Side-chain swaps in a minibinder against a Silanimonas histidine phosphatase family protein

The starting design was a helical minibinder of 74 residues, set against a histidine phosphatase family protein from Silanimonas sp. All structures and binding effects were computed rather than measured.

Target sequence: MSIRRVPPLVAIRHTPVQGGQGVCYGRSDLPVHARDVSDAARRLRLALPDWPIASSPLSRARQLAEATARAFRIEVQPSRGVPPTPWPTAKARTDVRGIRFDERLAELHFGQWEAQPWHAIDRGALDAWAADPAGYRMPHGERYLDLEARVAAALAEHREPMLWFTHAGVIRALHHLISGIDREDALRMPVPYATPVRF

Starting binder sequence: MSKIEKAYKFLKDYLKNYPESLSDEEKKDIKQVLKIIKDKINGKGFSPKDSDILRKIMEKVSDFWAVYIILQLL

This is the structural model for those sequences.
């Protein structure tokens, strides 16, 4: 008998931020371009099941979650001269009122590194972090292991198929916690923007 | 597989599987990093030019995984 430990989960990283190029940000709440959000939501509606949504409260993830929930409720207009098609097979259970905002889905808190250009961070501190990226704690921040623990806690409450709108660090933790990928390998995995990752 | 070989595979797979998530400049930067990694795997080592390229790329990236990978190379 196959034991399934976690109900189906699809995680989605937010769209690109404004002012984030070359800058360390996690809990810093940088804005996104509204057009990127709307374009991504339209694409995600076609690619995603209409499942309950949990989202990081950070605005870049929240905005995509809310736009996607709204896109599930928009009826597809038939092409001119084409008979109307039935509504999408997945009924919208998700709207902005139905999104669960969960702080455990937020990005790594980089502490004193937040909002600094990478080149402005002390090189000795960067090297120490690179030598132990899971265990190094940024001053007034968290370790990656702390992020992993809070994601594991959220997974322990995960009881039904869900969409998670979240961040790269969380998705890397999910690769380790659900898919069994070695932690160090998961930390090296790129995570594309606004792209569903199935677990 | 070594850490550097795994980084190569992940970056190469990213270019292959998610090209629409990448700007033309990001694709160019990843290709430069891949070439530098491949030369190191093949025993050629790093030149001072390679180190300068990696530092310039690090100043453009926002994702800590990219910074982490570059610091492993430097």

The binder's fourth helix laid Phe64, Val67, Tyr68 and Leu71 against a largely hydrophobic surface around target Trp129. Just before that helix, binder Asp63 formed salt bridges with target Arg13 and Arg172, and the binder backbone hydrogen-bonded to target Gly22. The first helix and the loop after it followed the target from Glu184 to Thr195.

With p.Ser62Glu, in the loop before helix 4, recognition of the target was predicted to continue essentially unaltered. Serine had only grazed the surface, whereas glutamate hydrogen-bonded to target Tyr25, Tyr193 and the Gln21 backbone. The cost of taking a carboxylate out of water may have cancelled these bonds. The starting design remained the incumbent, the best design so far.

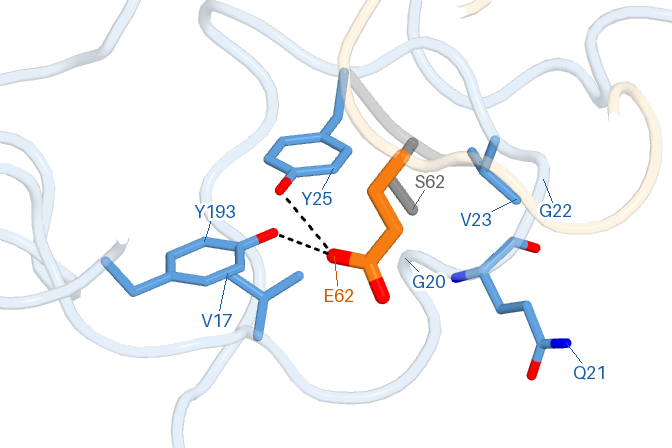
The p.Ser62Glu swap near target Gln21, Tyr25 and Tyr193, with the old side chain gray, the new one orange and target residues blue. The close-ups each come from a single predicted structure, whose polar contacts are dashed; the discussion ignores those that don't recur across predictions.

As a result of p.Phe10Glu, in helix 1, predicted affinity fell. The ring had rested on target Asp185, Arg188 and Met189, but glutamate made only glancing contact. Lost packing, perhaps with repulsion from Asp185, was the likely cause, and the swap was dropped.

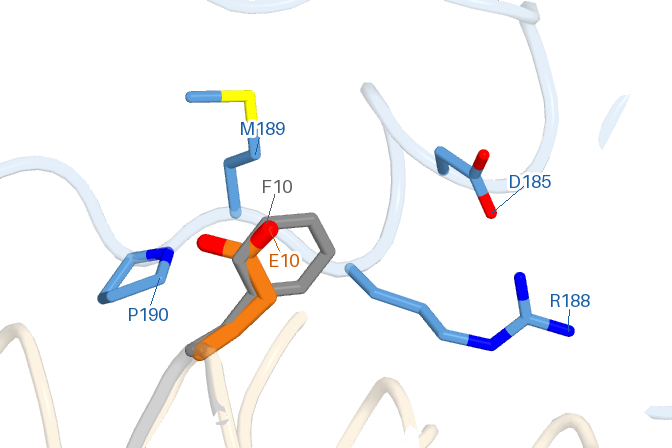
The p.Phe10Glu swap beside target Asp185, Arg188 and Met189.

The modelled consequence of p.Phe10Leu was preserved binding. Leucine lost touch with target Asp185 but still lay against Arg188 and Met189, suggesting that this position needed hydrophobic bulk more than an aromatic ring. The incumbent stayed.

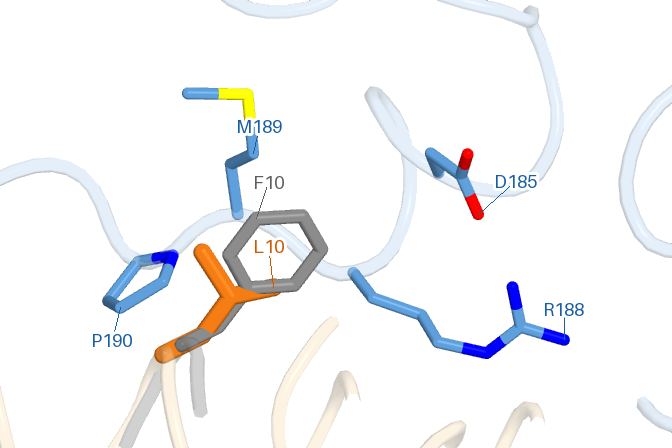
The p.Phe10Leu swap beside target Arg188, Met189 and Pro190.

When p.Phe64Trp was made in helix 4, predicted recognition improved. Phenylalanine had sat among target Phe110, Trp118 and Trp129. Tryptophan kept these neighbors, reached target Tyr144 and Leu187, and hydrogen-bonded to Glu107. A larger ring bearing an NH donor plausibly suited an aromatic pocket containing a carboxylate. This candidate became the incumbent.

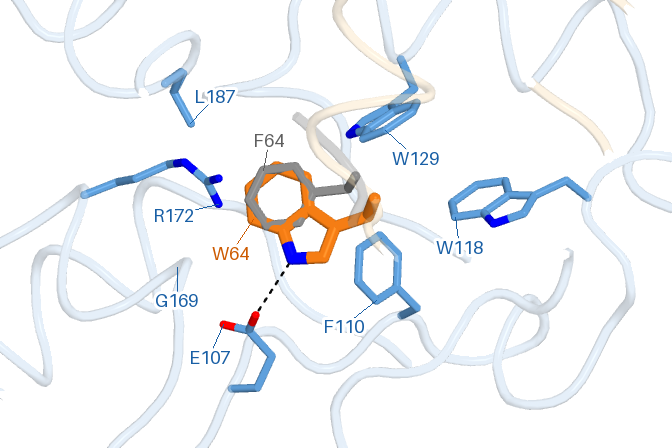
The p.Phe64Trp swap among target Glu107, Phe110, Trp118 and Trp129.

Through p.Glu59Arg/p.Val61Ala, computed affinity was gained. Binder residue 59, in helix 3, still leaned on target His119, and loop residue 61 kept its backbone bond to target Gly22. Elsewhere, binder Trp65 gained a hydrogen bond to the target Met189 backbone, while binder Trp64 left target Tyr144. The unchanged local contacts did not explain the gain, and neither swap could be credited alone. Both were carried forward.

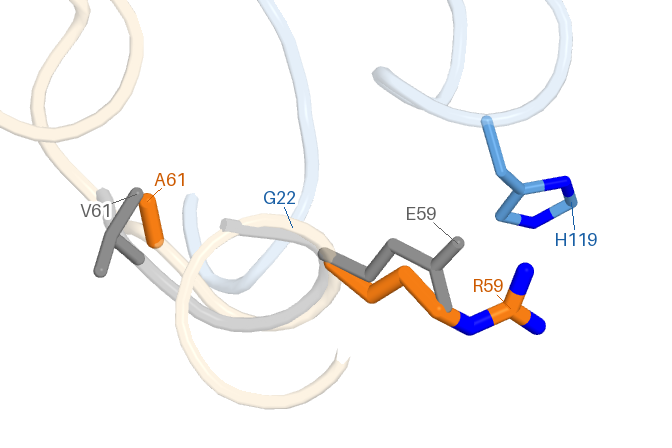
The p.Glu59Arg/p.Val61Ala swaps with target His119 and Gly22.

The expected consequence of p.Tyr68Leu, in helix 4, was much the same binding. Leucine covered target Trp129, Ala130 and Pro133 as tyrosine had, though it missed Leu187. Nonpolar coverage of that patch appeared sufficient, but the incumbent kept its tyrosine.

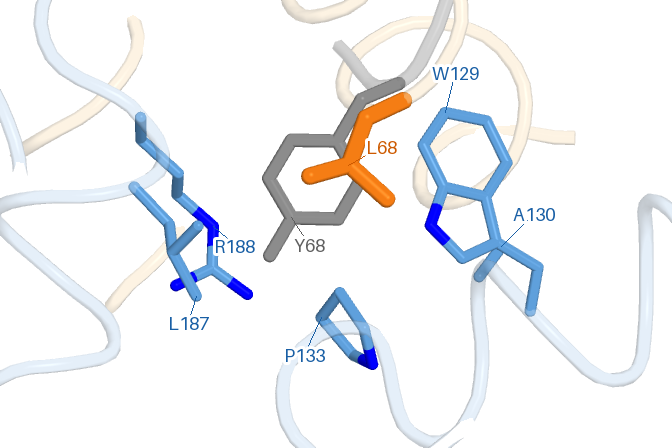
The p.Tyr68Leu swap against target Trp129, Ala130 and Pro133.

With p.Ser21Ile/p.Val67Ile, recognition was predicted to deteriorate sharply. Binder Ser21, in the loop after helix 1, had touched target Pro192 and hydrogen-bonded to the Tyr193 backbone; isoleucine, lacking a hydroxyl, merely brushed them. Binder Ile67 added target Trp129 to valine's contact with Trp118, but binder Trp64 lost its bond to target Glu107. Either swap could have been responsible, and neither was kept.

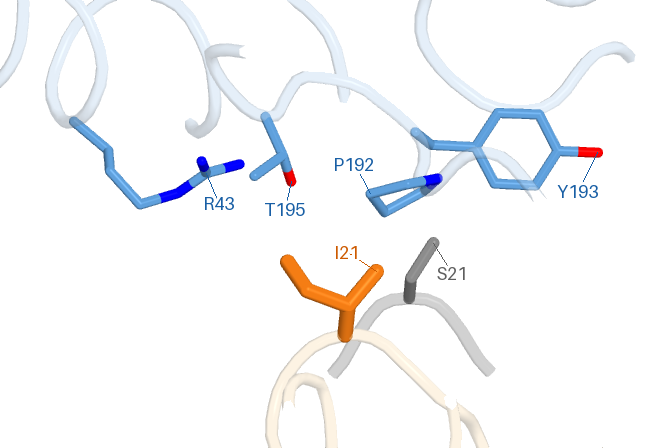
The p.Ser21Ile swap near target Pro192, Tyr193 and Thr195.

As a result of p.Tyr14Arg/p.Val67Ile, much predicted affinity was lost. Binder Tyr14, in helix 1, had lain on target Pro190 and Pro192, a natural surface for an aromatic ring. The candidate could not be placed reliably, so its contacts were unknown, and it was discarded. Binder Ile67 had now featured in two large setbacks, though never alone.

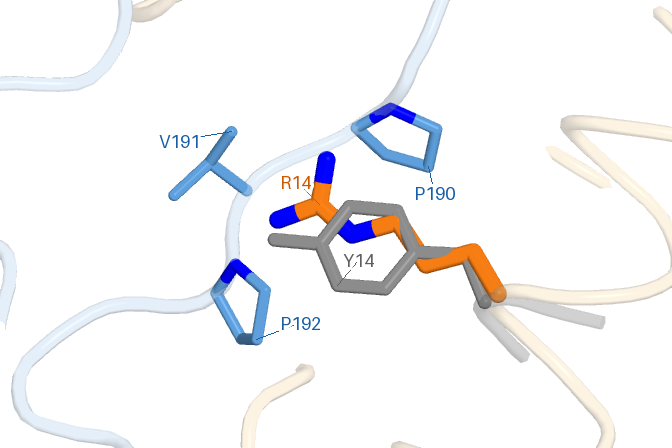
The p.Tyr14Arg swap with target Pro190, Val191 and Pro192.

The computed consequence of p.Tyr18Phe/p.Leu71Thr was weakened binding. In the binder loop, phenylalanine kept tyrosine's contacts with target Pro192 and Thr195. In helix 4, threonine retained target Leu126 and Ala130 but fell short of Trp129. The smaller, more polar residue 71 was the likelier cause, though the pairing left this unproven. The incumbent stood.

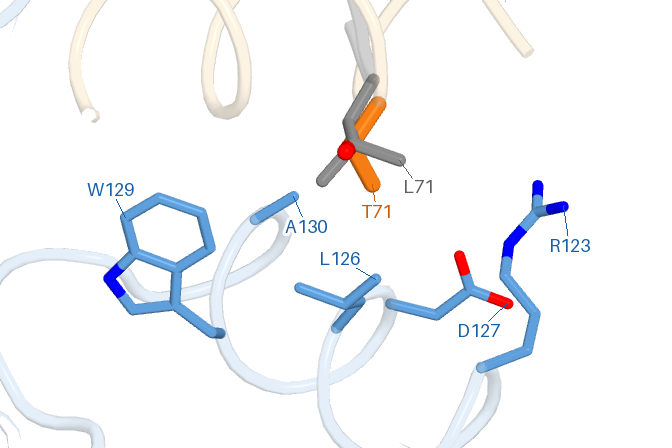
The p.Leu71Thr swap near target Leu126, Trp129 and Ala130.

When p.Glu25Ala/p.Ala61Phe was made, modelled recognition deteriorated greatly. Binder residue 25, in helix 2, lost a faint contact with target Gln21. Binder Phe61 kept the backbone bond to target Gly22, but its ring found no partner. Bulk may have strained the loop, although the contacts did not account for so large a loss. Both swaps were dropped.

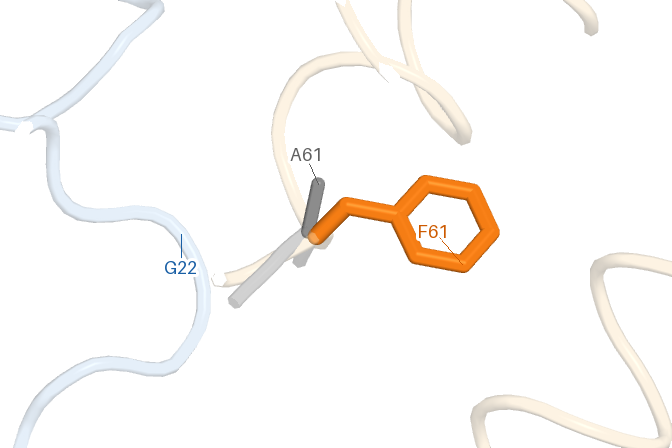
The p.Ala61Phe swap beside target Gly22.

Following p.Ala61Ile/p.Ser62Trp, predicted affinity fell steeply. Binder residue 61 again held target Gly22, while residue 62 exchanged a backbone hydrogen bond to target Tyr25 for packing against Gln21 and Tyr193. Binder Ser21 also lost its bond to target Tyr193. Crowding by the enlarged loop was a reasonable inference, and the incumbent was retained.

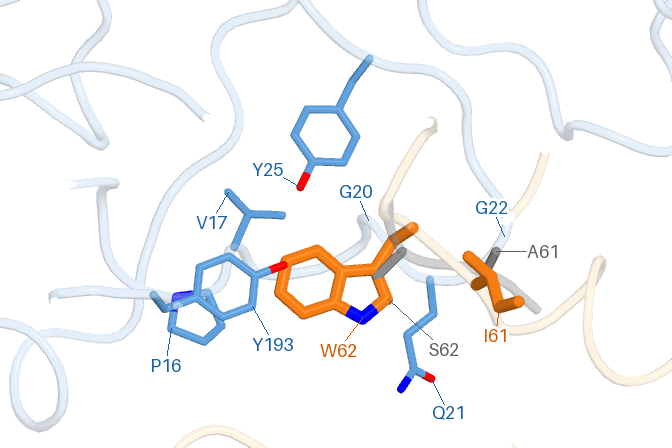
The p.Ala61Ile/p.Ser62Trp swaps near target Gln21, Gly22, Tyr25 and Tyr193.

The predicted consequence of p.Lys60Arg/p.Trp65Gln was strengthened binding. At the end of helix 3, arginine met target Gln21 and Gly22 as lysine had. In helix 4, glutamine kept tryptophan's packing against target Arg172, Arg188, Met189 and Pro190, and its bond to the backbone of Arg188, though not that of Met189. Binder Lys3, Phe10 and Tyr14 gained contacts with target Glu184, Asp185 and Val191, respectively. Helix 1 may thus have settled more snugly, through either swap. This candidate became the incumbent.

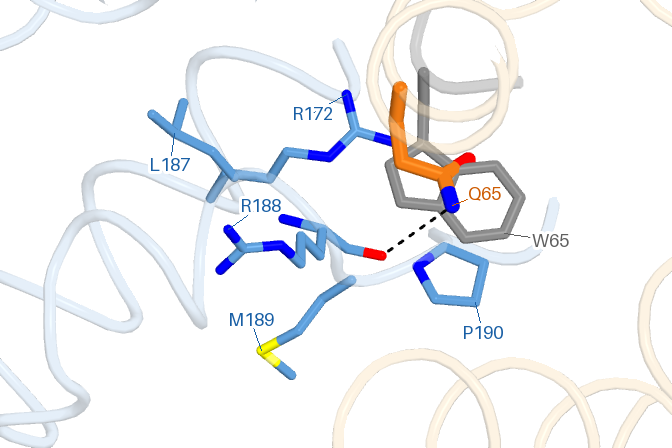
The p.Trp65Gln swap among target Arg172, Arg188, Met189 and Pro190.

With p.Ser21Asn/p.Pro48Lys, recognition was expected to deteriorate. Asparagine still touched target Pro192 but lacked serine's bond to the Tyr193 backbone, perhaps because its donor lay farther out. Binder residue 48, in helix 3, had no lasting target contact in either form, although replacing proline could have affected the fold. Neither swap was kept.

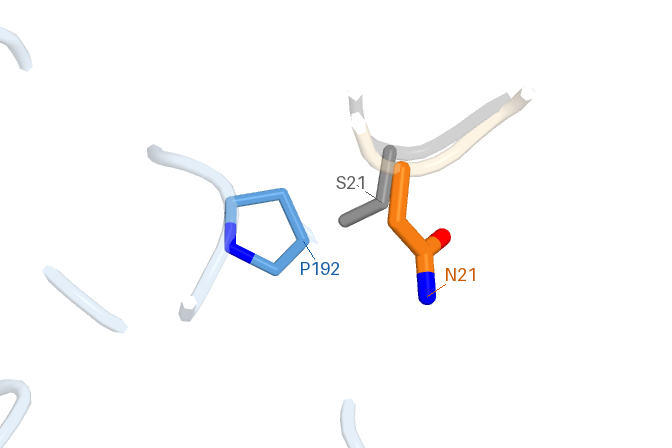
The p.Ser21Asn swap beside target Pro192, with the old binder laid onto the new pose.

As a result of p.Arg59Gln/p.Gln72Tyr, computed affinity was lost. Binder residue 59 remained against target His119. Near the end of helix 4, binder Gln72 had hydrogen-bonded to target Arg188, whereas tyrosine found no stable partner. Binder Ser21 also let go of target Pro192 and Tyr193. These losses probably contributed, and the incumbent stayed.

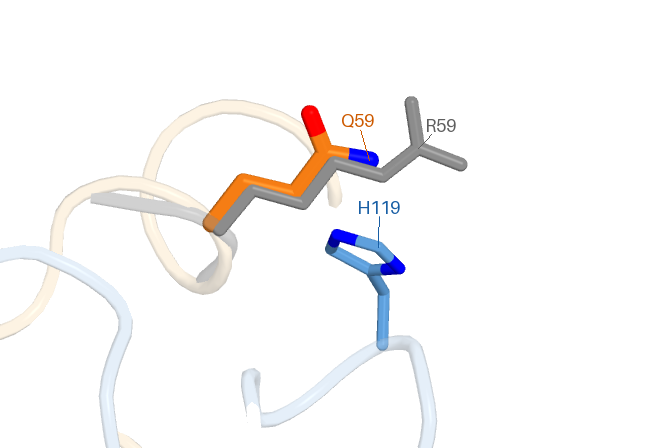
The p.Arg59Gln swap beside target His119.

When p.Val67Arg was made, predicted recognition deteriorated severely. Valine had nestled against target Trp118 and Trp129. Arginine left Trp129 and bonded to the target Gly20 backbone; the binder shifted, and its Lys3 lost the salt bridge to target Glu184. A long, charged side chain apparently fitted this hydrophobic site poorly, and the swap was rejected.

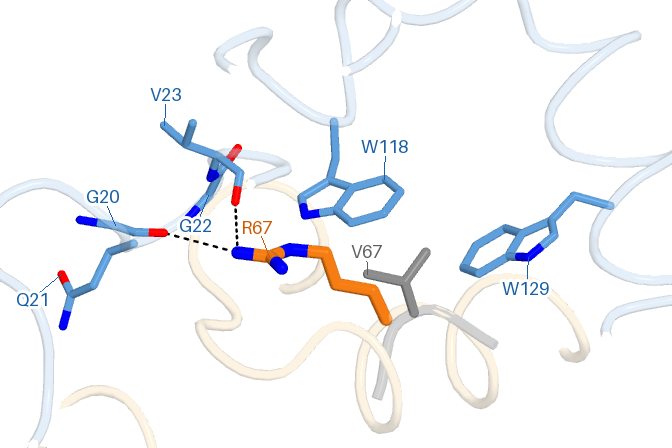
The p.Val67Arg swap near target Gly20, Gly22, Trp118 and Trp129.

The best design overall carried p.Glu59Arg/p.Lys60Arg/p.Val61Ala/p.Phe64Trp/p.Trp65Gln. It was predicted to bind far better than the starting design, with a confidently modelled interface.

Final binder sequence: MSKIEKAYKFLKDYLKNYPESLSDEEKKDIKQVLKIIKDKINGKGFSPKDSDILRKIMRRASDWQAVYIILQLL

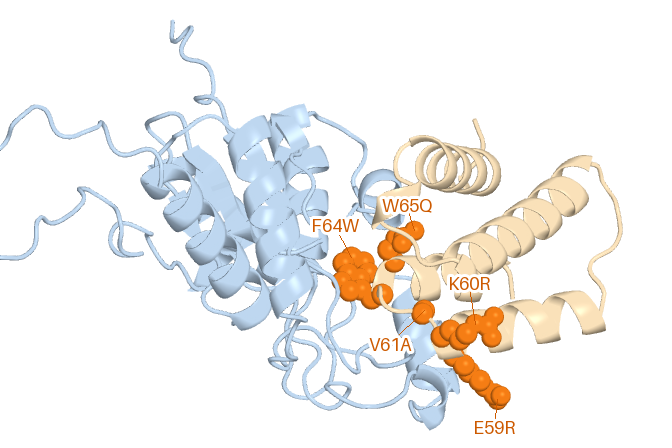
The final complex, with the target pale blue, the binder pale orange and side chains differing from the start as orange spheres.

The predictions favored a binder anchored by tryptophan at position 64, filling the target's aromatic pocket and bonding to Glu107. Around it they favored hydrophobic side chains: valine at binder position 67, tyrosine or leucine at 68, and probably leucine at 71. Along target Asp185 to Thr195, they favored phenylalanine or leucine at binder position 10 and, less certainly, aromatic rings at 14 and 18 and serine at 21. Binder Arg59 with Ala61, and Arg60 with Gln65, were supported only as pairs. Binder Gln72 supplied a hydrogen bond to target Arg188, while binder Asp63, never varied, paired with target Arg13 and Arg172.

The predictions disfavored charge at the binder's packing positions, namely glutamate at 10 and arginine at 67. On the weaker evidence of paired swaps, they also argued against isoleucine at 67, replacement of Ser21, and bulky hydrophobic residues in the binder loop at 61 and 62.